The target is the type A flavoprotein FprA from Methanosarcinales.

Target sequence: MAKLEIVYFSQLGHTKKMASAIAEGAGSKGVDTTIKPVSMLLSINEIEGTDAIAIGAPTQNSNIPRQVRTLLEKMEGLNLGGMPAAAFGSYGFSGEAPDMISDKLRSMGMDVVGVVRALKKPDETVLAECRKLGEELALKIEG

Starting binder sequence: QEEFEDDEEFDELAERLEERLEEVVREGLRTGDLAEAYEFAYEVFRILHPDWGEEELEETKRNYVEYIVRALQQ

This is the structural model for those sequences.
Amino acid sequence: MAKLEIVYFSQLGHTKKMASAIAEGAGSKGVDTTIKPVSMLLSINEIEGTDAIAIGAPTQNSNIPRQVRTLLEKMEGLNLGGMPAAAFGSYGFSGEAPDMISDKLRSMGMDVVGVVRALKKPDETVLAECRKLGEELALKIEG
Amino acid sequence: QEEFEDDEEFDELAERLEERLEEVVREGLRTGDLAEAYEFAYEVFRILHPDWGEEELEETKRNYVEYIVRALQQ
């Protein structure tokens, strides 16, 4: 019944690993979780029909990668106000992308519950934060 | 259809290829010629993402080589 959609862009698997941890956390609370790379055939209708969304991307040149910027632009045409959301991603320098994603989601009226970032490969501490983020998303769907 | 069915297999390969790419970029910076680094980066992402098209591979190789160059020149 409750559904979480996790959409990510990942080059070396670091952001993908974070997505998997978020799904584990949400799944532990009984939420039906789908993980999709942004490069797959993504129907914007799927996003409209979900109860929460998490969007992940690595930071590229202090910015959100083009693929995720395009996704966010398409989401602006939807009615997503109030939907629980989260942002996440790996970085090598300053890690601006998750904060920028969060700002964009908030501008759409979404209820951003958290942001998690990983310096390069996520370690167990970061993966635990990702699982907790997934749990928080699941609790927000109910509340 | 993905070439990698096991996340552990992907992770191990990606780590080795990224380490190798850093070596190739470092050498290109020393010699002043990044041609091999761009060629290798293209192959790295082609191997890791067999479902990506040419536009994605070209864009990502450029972005990632530039990222490594920036990281190494700090």

All structures and binding outcomes described here are computed predictions, not measurements.

What happens when the binder's third helix receives Y67->D and R70->K together?

The modelled interface improves. Y67 lies against target G92 and F93, whereas D67 hydrogen-bonds to the backbone of target N61. K70 keeps the arginine's contact with F93 and also bonds to N61. Elsewhere, binder E18, E22 and E66 gain polar contacts with target H14, K120 and N61, respectively, while binder E56 loses its salt bridge to target R66 and its packing against Q67. The new polar contacts may outweigh these losses, though neither replacement can be credited alone. Both carry forward, and this mutant becomes the reference, the best design so far, on which subsequent mutants are built and judged.

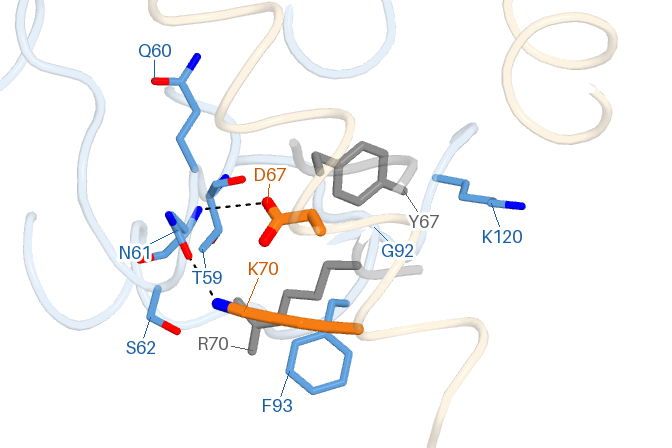
Y67->D and R70->K near target N61, G92 and F93, with old side chains in gray, new ones in orange and target residues in blue. These views use one predicted model apiece and draw its polar contacts as dashes; the text goes by what most predictions agree on, which may be fewer bonds.

How does R26->K, in the binder's first helix, affect the prediction?

Predicted binding is about the same. Neither side chain holds a lasting contact with the target, and the positive charge is preserved, so the interface probably has little to respond to. The reference keeps R26.

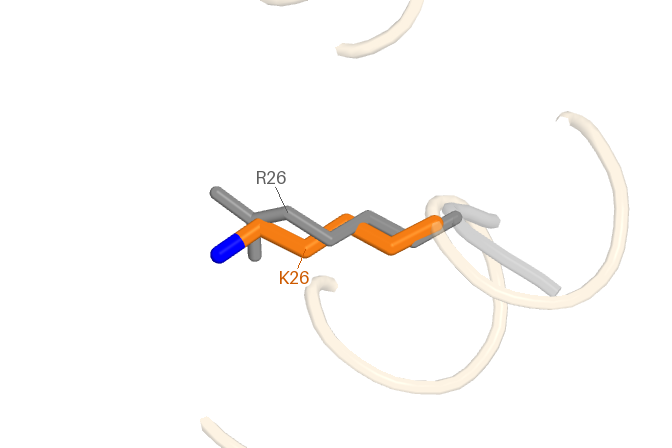
R26->K on the binder, with no target residue near enough to be drawn.

What comes of pairing F10->Y in the binder's first helix with E55->K in its third?

This mutant is predicted to bind worse. F10 rests against target L12 and G13, which the more polar tyrosine only grazes. E55 forms a salt bridge with target R66, whereas K55 puts a positive charge beside that arginine. Binder E56 picks up a bridge to R66, and binder I68 meets target F93 as K70 and Q74 leave it. Looser packing, charge repulsion or both could be responsible, and neither replacement is kept.

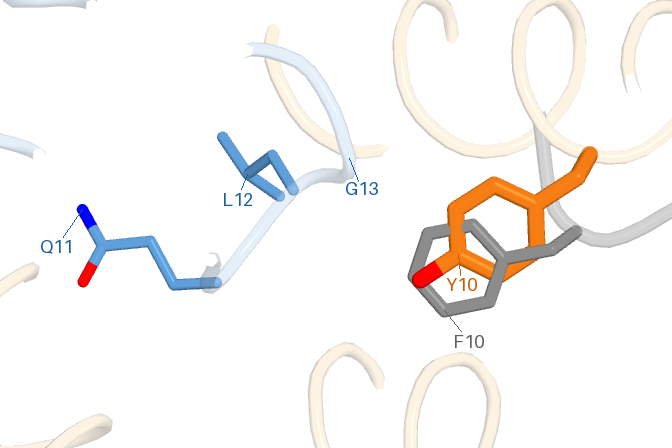
F10->Y beside target Q11, L12 and G13.

What does H49->T do in the loop between the binder's second and third helices?

The modelled interaction gets much weaker. H49 lies against target Q11 and hydrogen-bonds to its backbone, while threonine scarcely reaches it. Farther away, binder E55 loses its bridge to target R66, and binder K70 and Q74 come off target F93, although D67 gains contact there. Threonine is probably too short to supply a backbone bond that helps seat the binder. H49 stays.

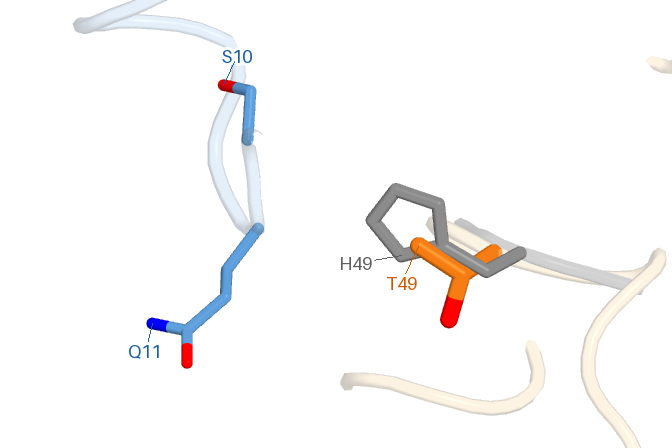
H49->T next to target S10 and Q11.

How does the binder fare with E22->Y in its first helix and K70->W in its third?

The modelled interface deteriorates sharply. The salt bridge from E22 to target K120 gives way to a glancing contact between Y22 and target F93. W70 still lies against F93, but lacks the lysine's hydrogen bond to target N61. Both replacements surrender a polar contact for aromatic bulk, which may explain the loss, though their shares cannot be separated. The reference is unchanged.

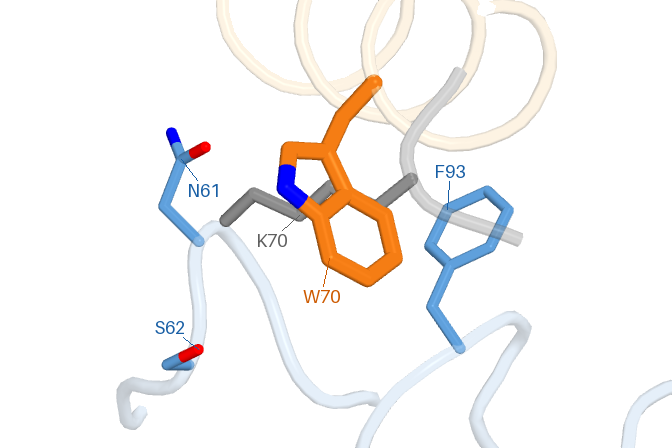
K70->W with target N61, S62 and F93.

What follows from E15->D in the binder's first helix together with A71->K in its third?

Predicted binding hardly moves. Aspartate, though shorter, preserves the salt bridge to target K121. K71 touches target F93 as alanine does, but also brings its charge close to target K120. Any repulsion there seems small or offset within the pair. Neither replacement is carried forward from this mutant.

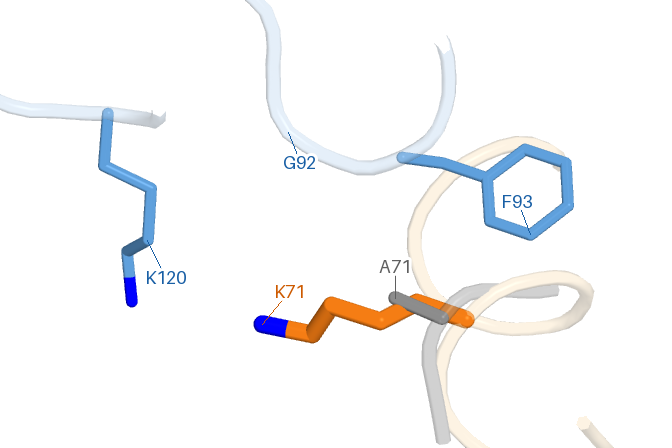
A71->K near target G92, F93 and K120.

What if E18->D in the binder's first helix is combined with D67->R in its third?

Predicted binding is far weaker, and the binder can no longer be placed reliably on the target. In the reference, E18 contacts target L12 and hydrogen-bonds to H14, while D67 bonds to the backbone of target N61. A long, positive arginine may fit poorly where a short acid sits, but there are no trustworthy new contacts to confirm this or divide the blame. Both replacements are dropped.

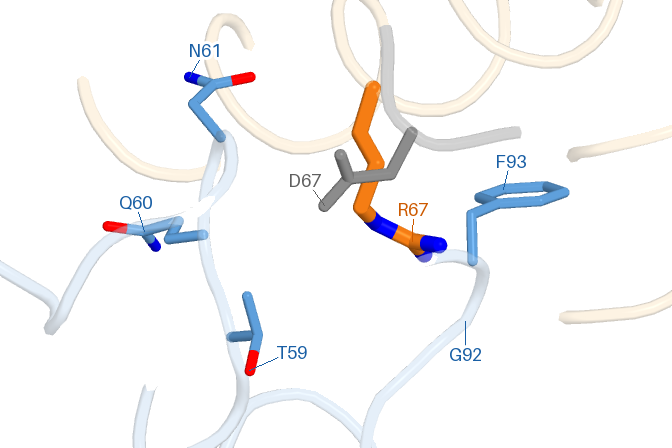
D67->R with target Q60, N61, G92 and F93.

What is the effect of E66->F and K70->R, both in the binder's third helix?

The modelled interaction is about as strong as before. F66 rests against target N61 in place of the glutamate's hydrogen bond, and binder N63 also loses its bond to N61. R70 retains the lysine's contacts with target N61 and F93 and adds a hydrogen bond to S62. Gains and losses may roughly cancel, and the reference stands.

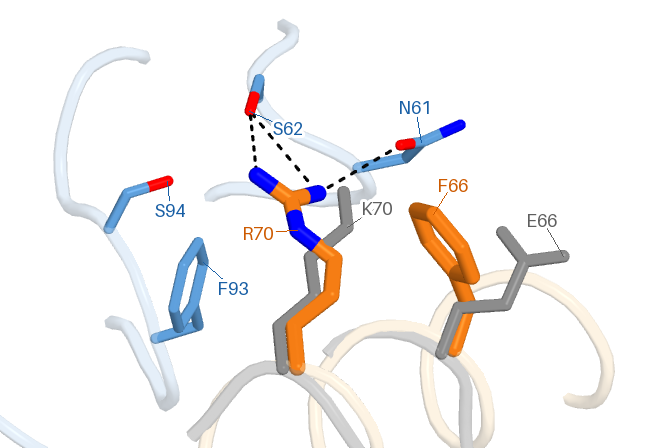
E66->F and K70->R around target N61, S62, F93 and S94.

How does the prediction respond to N63->A in the binder's third helix?

The mutant is predicted to bind better. Alanine gives up the asparagine's hydrogen bonds to target Q60 and N61 but stays against Q60. Binder D67 gains contact with target F93, while binder H49 loses its packing against target Q11. The contacts alone do not explain the gain. Burying a polar group costs it its bonds to water, so perhaps the asparagine does not repay that cost, and alanine also favors a helix. This mutant becomes the reference.

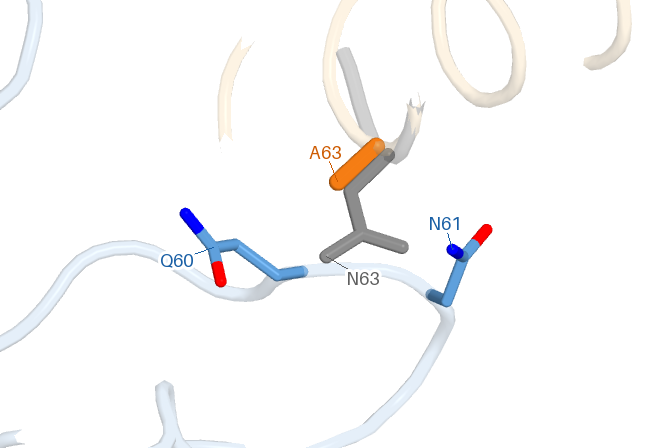
N63->A facing target Q60 and N61.

What happens with E3->M in the binder's first helix and W52->M in the loop before its third?

The modelled interaction gets weaker. E3 only brushes target M40, and M3 finds no stable partner. M52 still meets target F9, but a flexible methionine may cover that ring less well than a broad tryptophan. Binder E55 and E59 also stop packing against target R66, despite new packing elsewhere with target Q11, K17 and Q67. The loop replacement is a plausible cause, though it is not tested alone. Neither is kept.

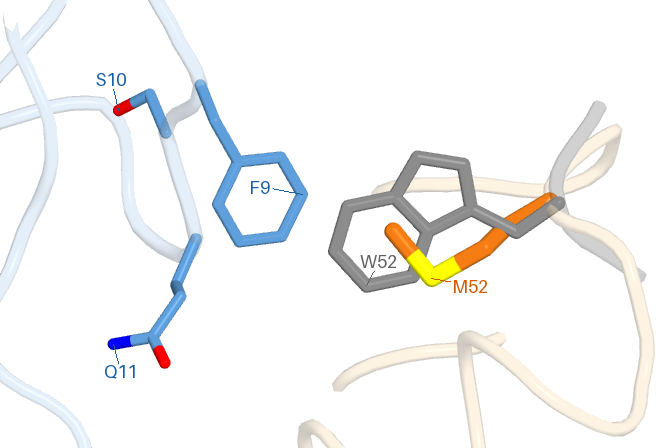
W52->M beside target F9, S10 and Q11.

Where does E15->D in the binder's first helix lead when it comes with E56->T in its third?

Predicted binding is stronger. D15 maintains the salt bridge to target K121. E56 hydrogen-bonds to target Q67, whereas T56 bonds to both R66 and Q67 and lies against target F9. Binder H49 also gains a bond to the backbone of target S10. Threonine offers a hydroxyl and a methyl group, which may suit this partly polar, partly aromatic patch, although no mutant isolates its effect. Both replacements enter the reference.

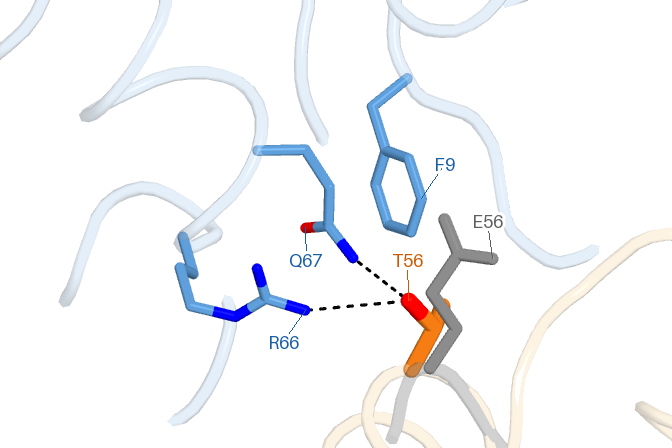
E56->T among target F9, R66 and Q67.

What does E2->S do at the start of the binder's first helix?

The modelled interface is essentially unchanged. Neither glutamate nor serine engages the target in a sustained way, so this charge appears to matter little. The reference keeps E2.

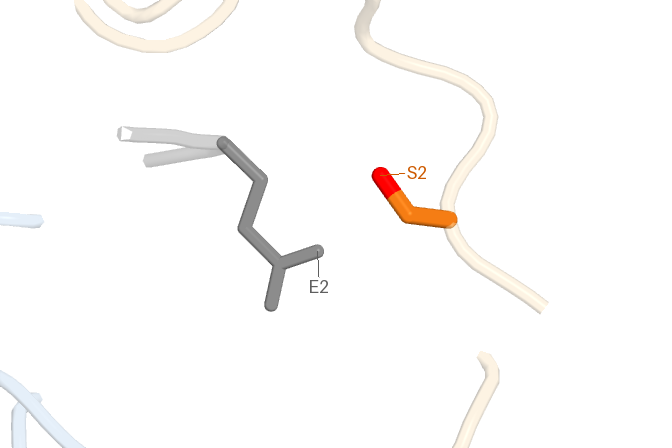
E2->S, with the old binder overlaid on the new pose and no target residue close enough to draw.

How do V24->L in the binder's first helix and Y64->F in its third play out?

Predicted binding stays about level. Position 24 has no persistent target contact with either side chain. F64 preserves the tyrosine's packing against target L12 and also meets Q11, suggesting that the ring matters more here than the hydroxyl. Neither replacement is adopted.

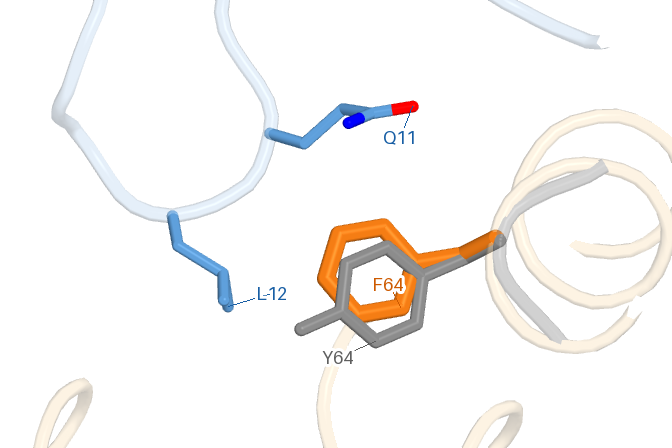
Y64->F next to target Q11 and L12.

What is the result of H49->Q in the loop after the binder's second helix?

The mutant is predicted to bind about as well as the reference. Glutamine reproduces the histidine's hydrogen bonds to the backbone of target S10 and Q11, and binder W52 gains contact with Q11. Set beside the large loss with threonine, this suggests that the position needs a hydrogen-bonding group with enough reach, with or without a ring. H49 remains in the reference.

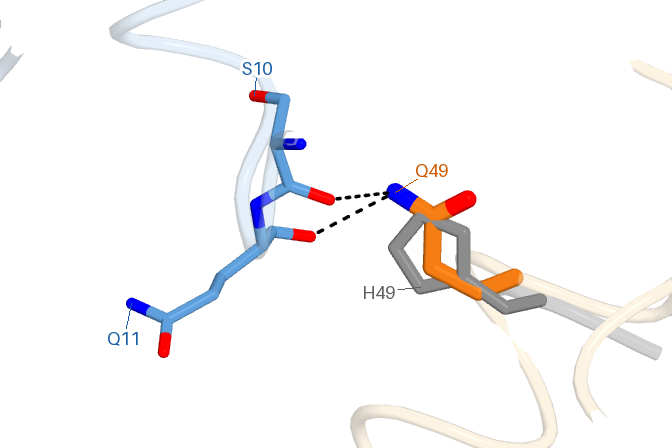
H49->Q alongside target S10 and Q11.

What if the binder takes D11->V in its first helix and E55->Y in its third?

The modelled interface deteriorates. D11 forms a salt bridge with target K17, while valine holds no lasting contact. Y55 lies against target R66 as glutamate does, but cannot pair with its charge. Losing these salt bridges is the likely cause, though the cost of each is unknown. Both acids stay.

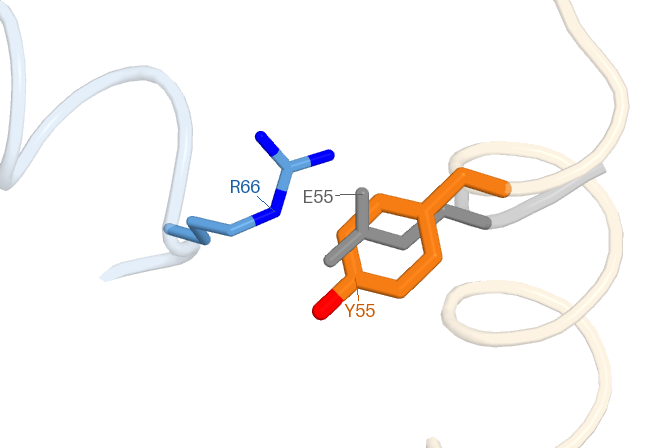
E55->Y beside target R66.

How do F10->W and E18->L, both in the binder's first helix, affect the design?

This mutant is predicted to bind far worse. W10 still meets target L12 and G13, and L18 still meets L12, but leucine cannot make the glutamate's hydrogen bond to target H14. The bridge from binder D7 to target K16 disappears, as does the bond from binder H49 to the backbone of target S10. The larger ring may shift the binder, and the lost H14 bond may add to the cost. Neither replacement is retained.

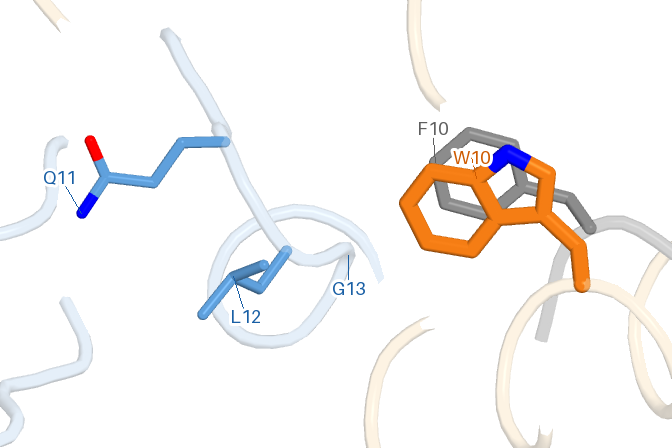
F10->W near target Q11, L12 and G13.

What does E18->D do by itself in the binder's first helix?

The modelled interaction holds about steady. Aspartate stays against target L12 but loses the bond to target H14, so that bond seems dispensable here. This points toward D67->R and F10->W in the earlier pairs that alter position 18. The inference is tentative, since the former is made on a different reference, and the latter comes with a leucine that also removes the charge. E18 is kept.

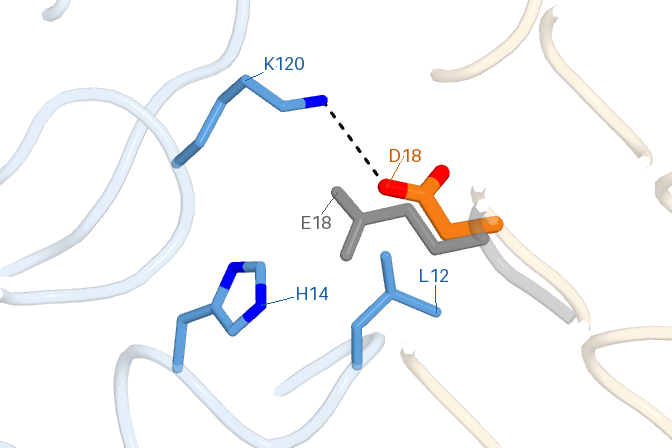
E18->D with target L12, H14 and K120.

What comes of Q74->M at the binder's C-terminal tip?

Predicted binding shows no real change. Q74 rests against target F93, while methionine settles on no target residue. A contact from a chain end, which is often mobile, may contribute little. The reference keeps Q74.

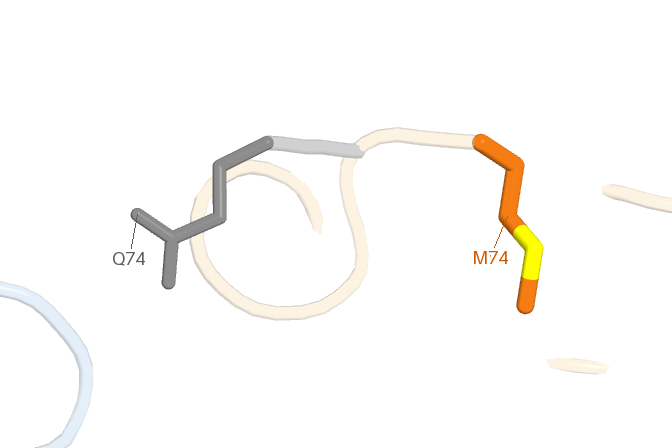
Q74->M, with the old binder superimposed on the new pose and no target residue near enough to show.

The best design overall is the reference carrying E15->D, E56->T, N63->A, Y67->D and R70->K. It is predicted to bind far better than the starting binder, and its interface is modelled with confidence.

Final binder sequence: QEEFEDDEEFDELADRLEERLEEVVREGLRTGDLAEAYEFAYEVFRILHPDWGEETLEETKRAYVEDIVKALQQ

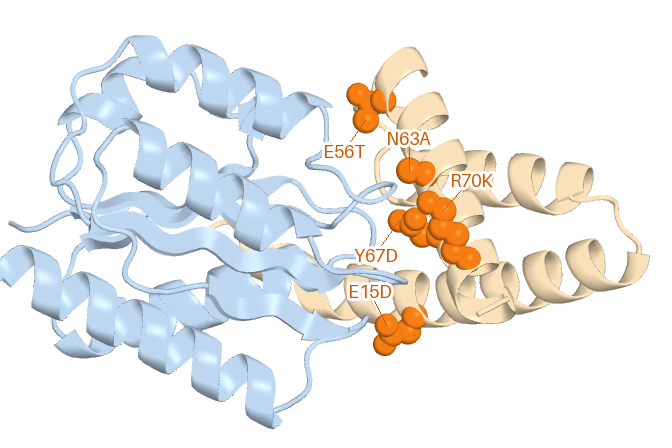
The whole final complex, with the target in pale blue, the binder in pale orange and side chains that differ from the start as orange spheres.

The predictions favor a binder that surrounds the target loop at Q11, L12 and G13 with largely nonpolar side chains, here F10, A14, F45, T60 and Y64, while binder W52 covers target F9. Phenylalanine appears acceptable at position 64. Position 49 seems to need a polar side chain long enough to reach the backbone of target S10 and Q11, such as histidine or glutamine.

Around this core, the predictions favor acids facing the target's positive charges. Binder D7, D11, D15 and E22 pair with target K16, K17, K121 and K120, respectively, and binder E55 and E59 pair with target R66. Either acid appears to serve at position 18. Along the third helix, the favored combination has threonine at 56 between target F9, R66 and Q67, alanine at 63 against target Q60, and aspartate at 67 with lysine, or perhaps arginine, at 70 to engage target N61 and F93.

The clearest thing to avoid is a short side chain such as threonine at binder position 49. Paired replacements also argue, less directly, against larger rings at 10, methionine at 52, arginine at 67, aromatics at 22 and 70, and removing the acids at 11 and 55. The replacements tried at positions 2, 24, 26 and 74, away from the interface or at its edge, leave predicted binding much as it is.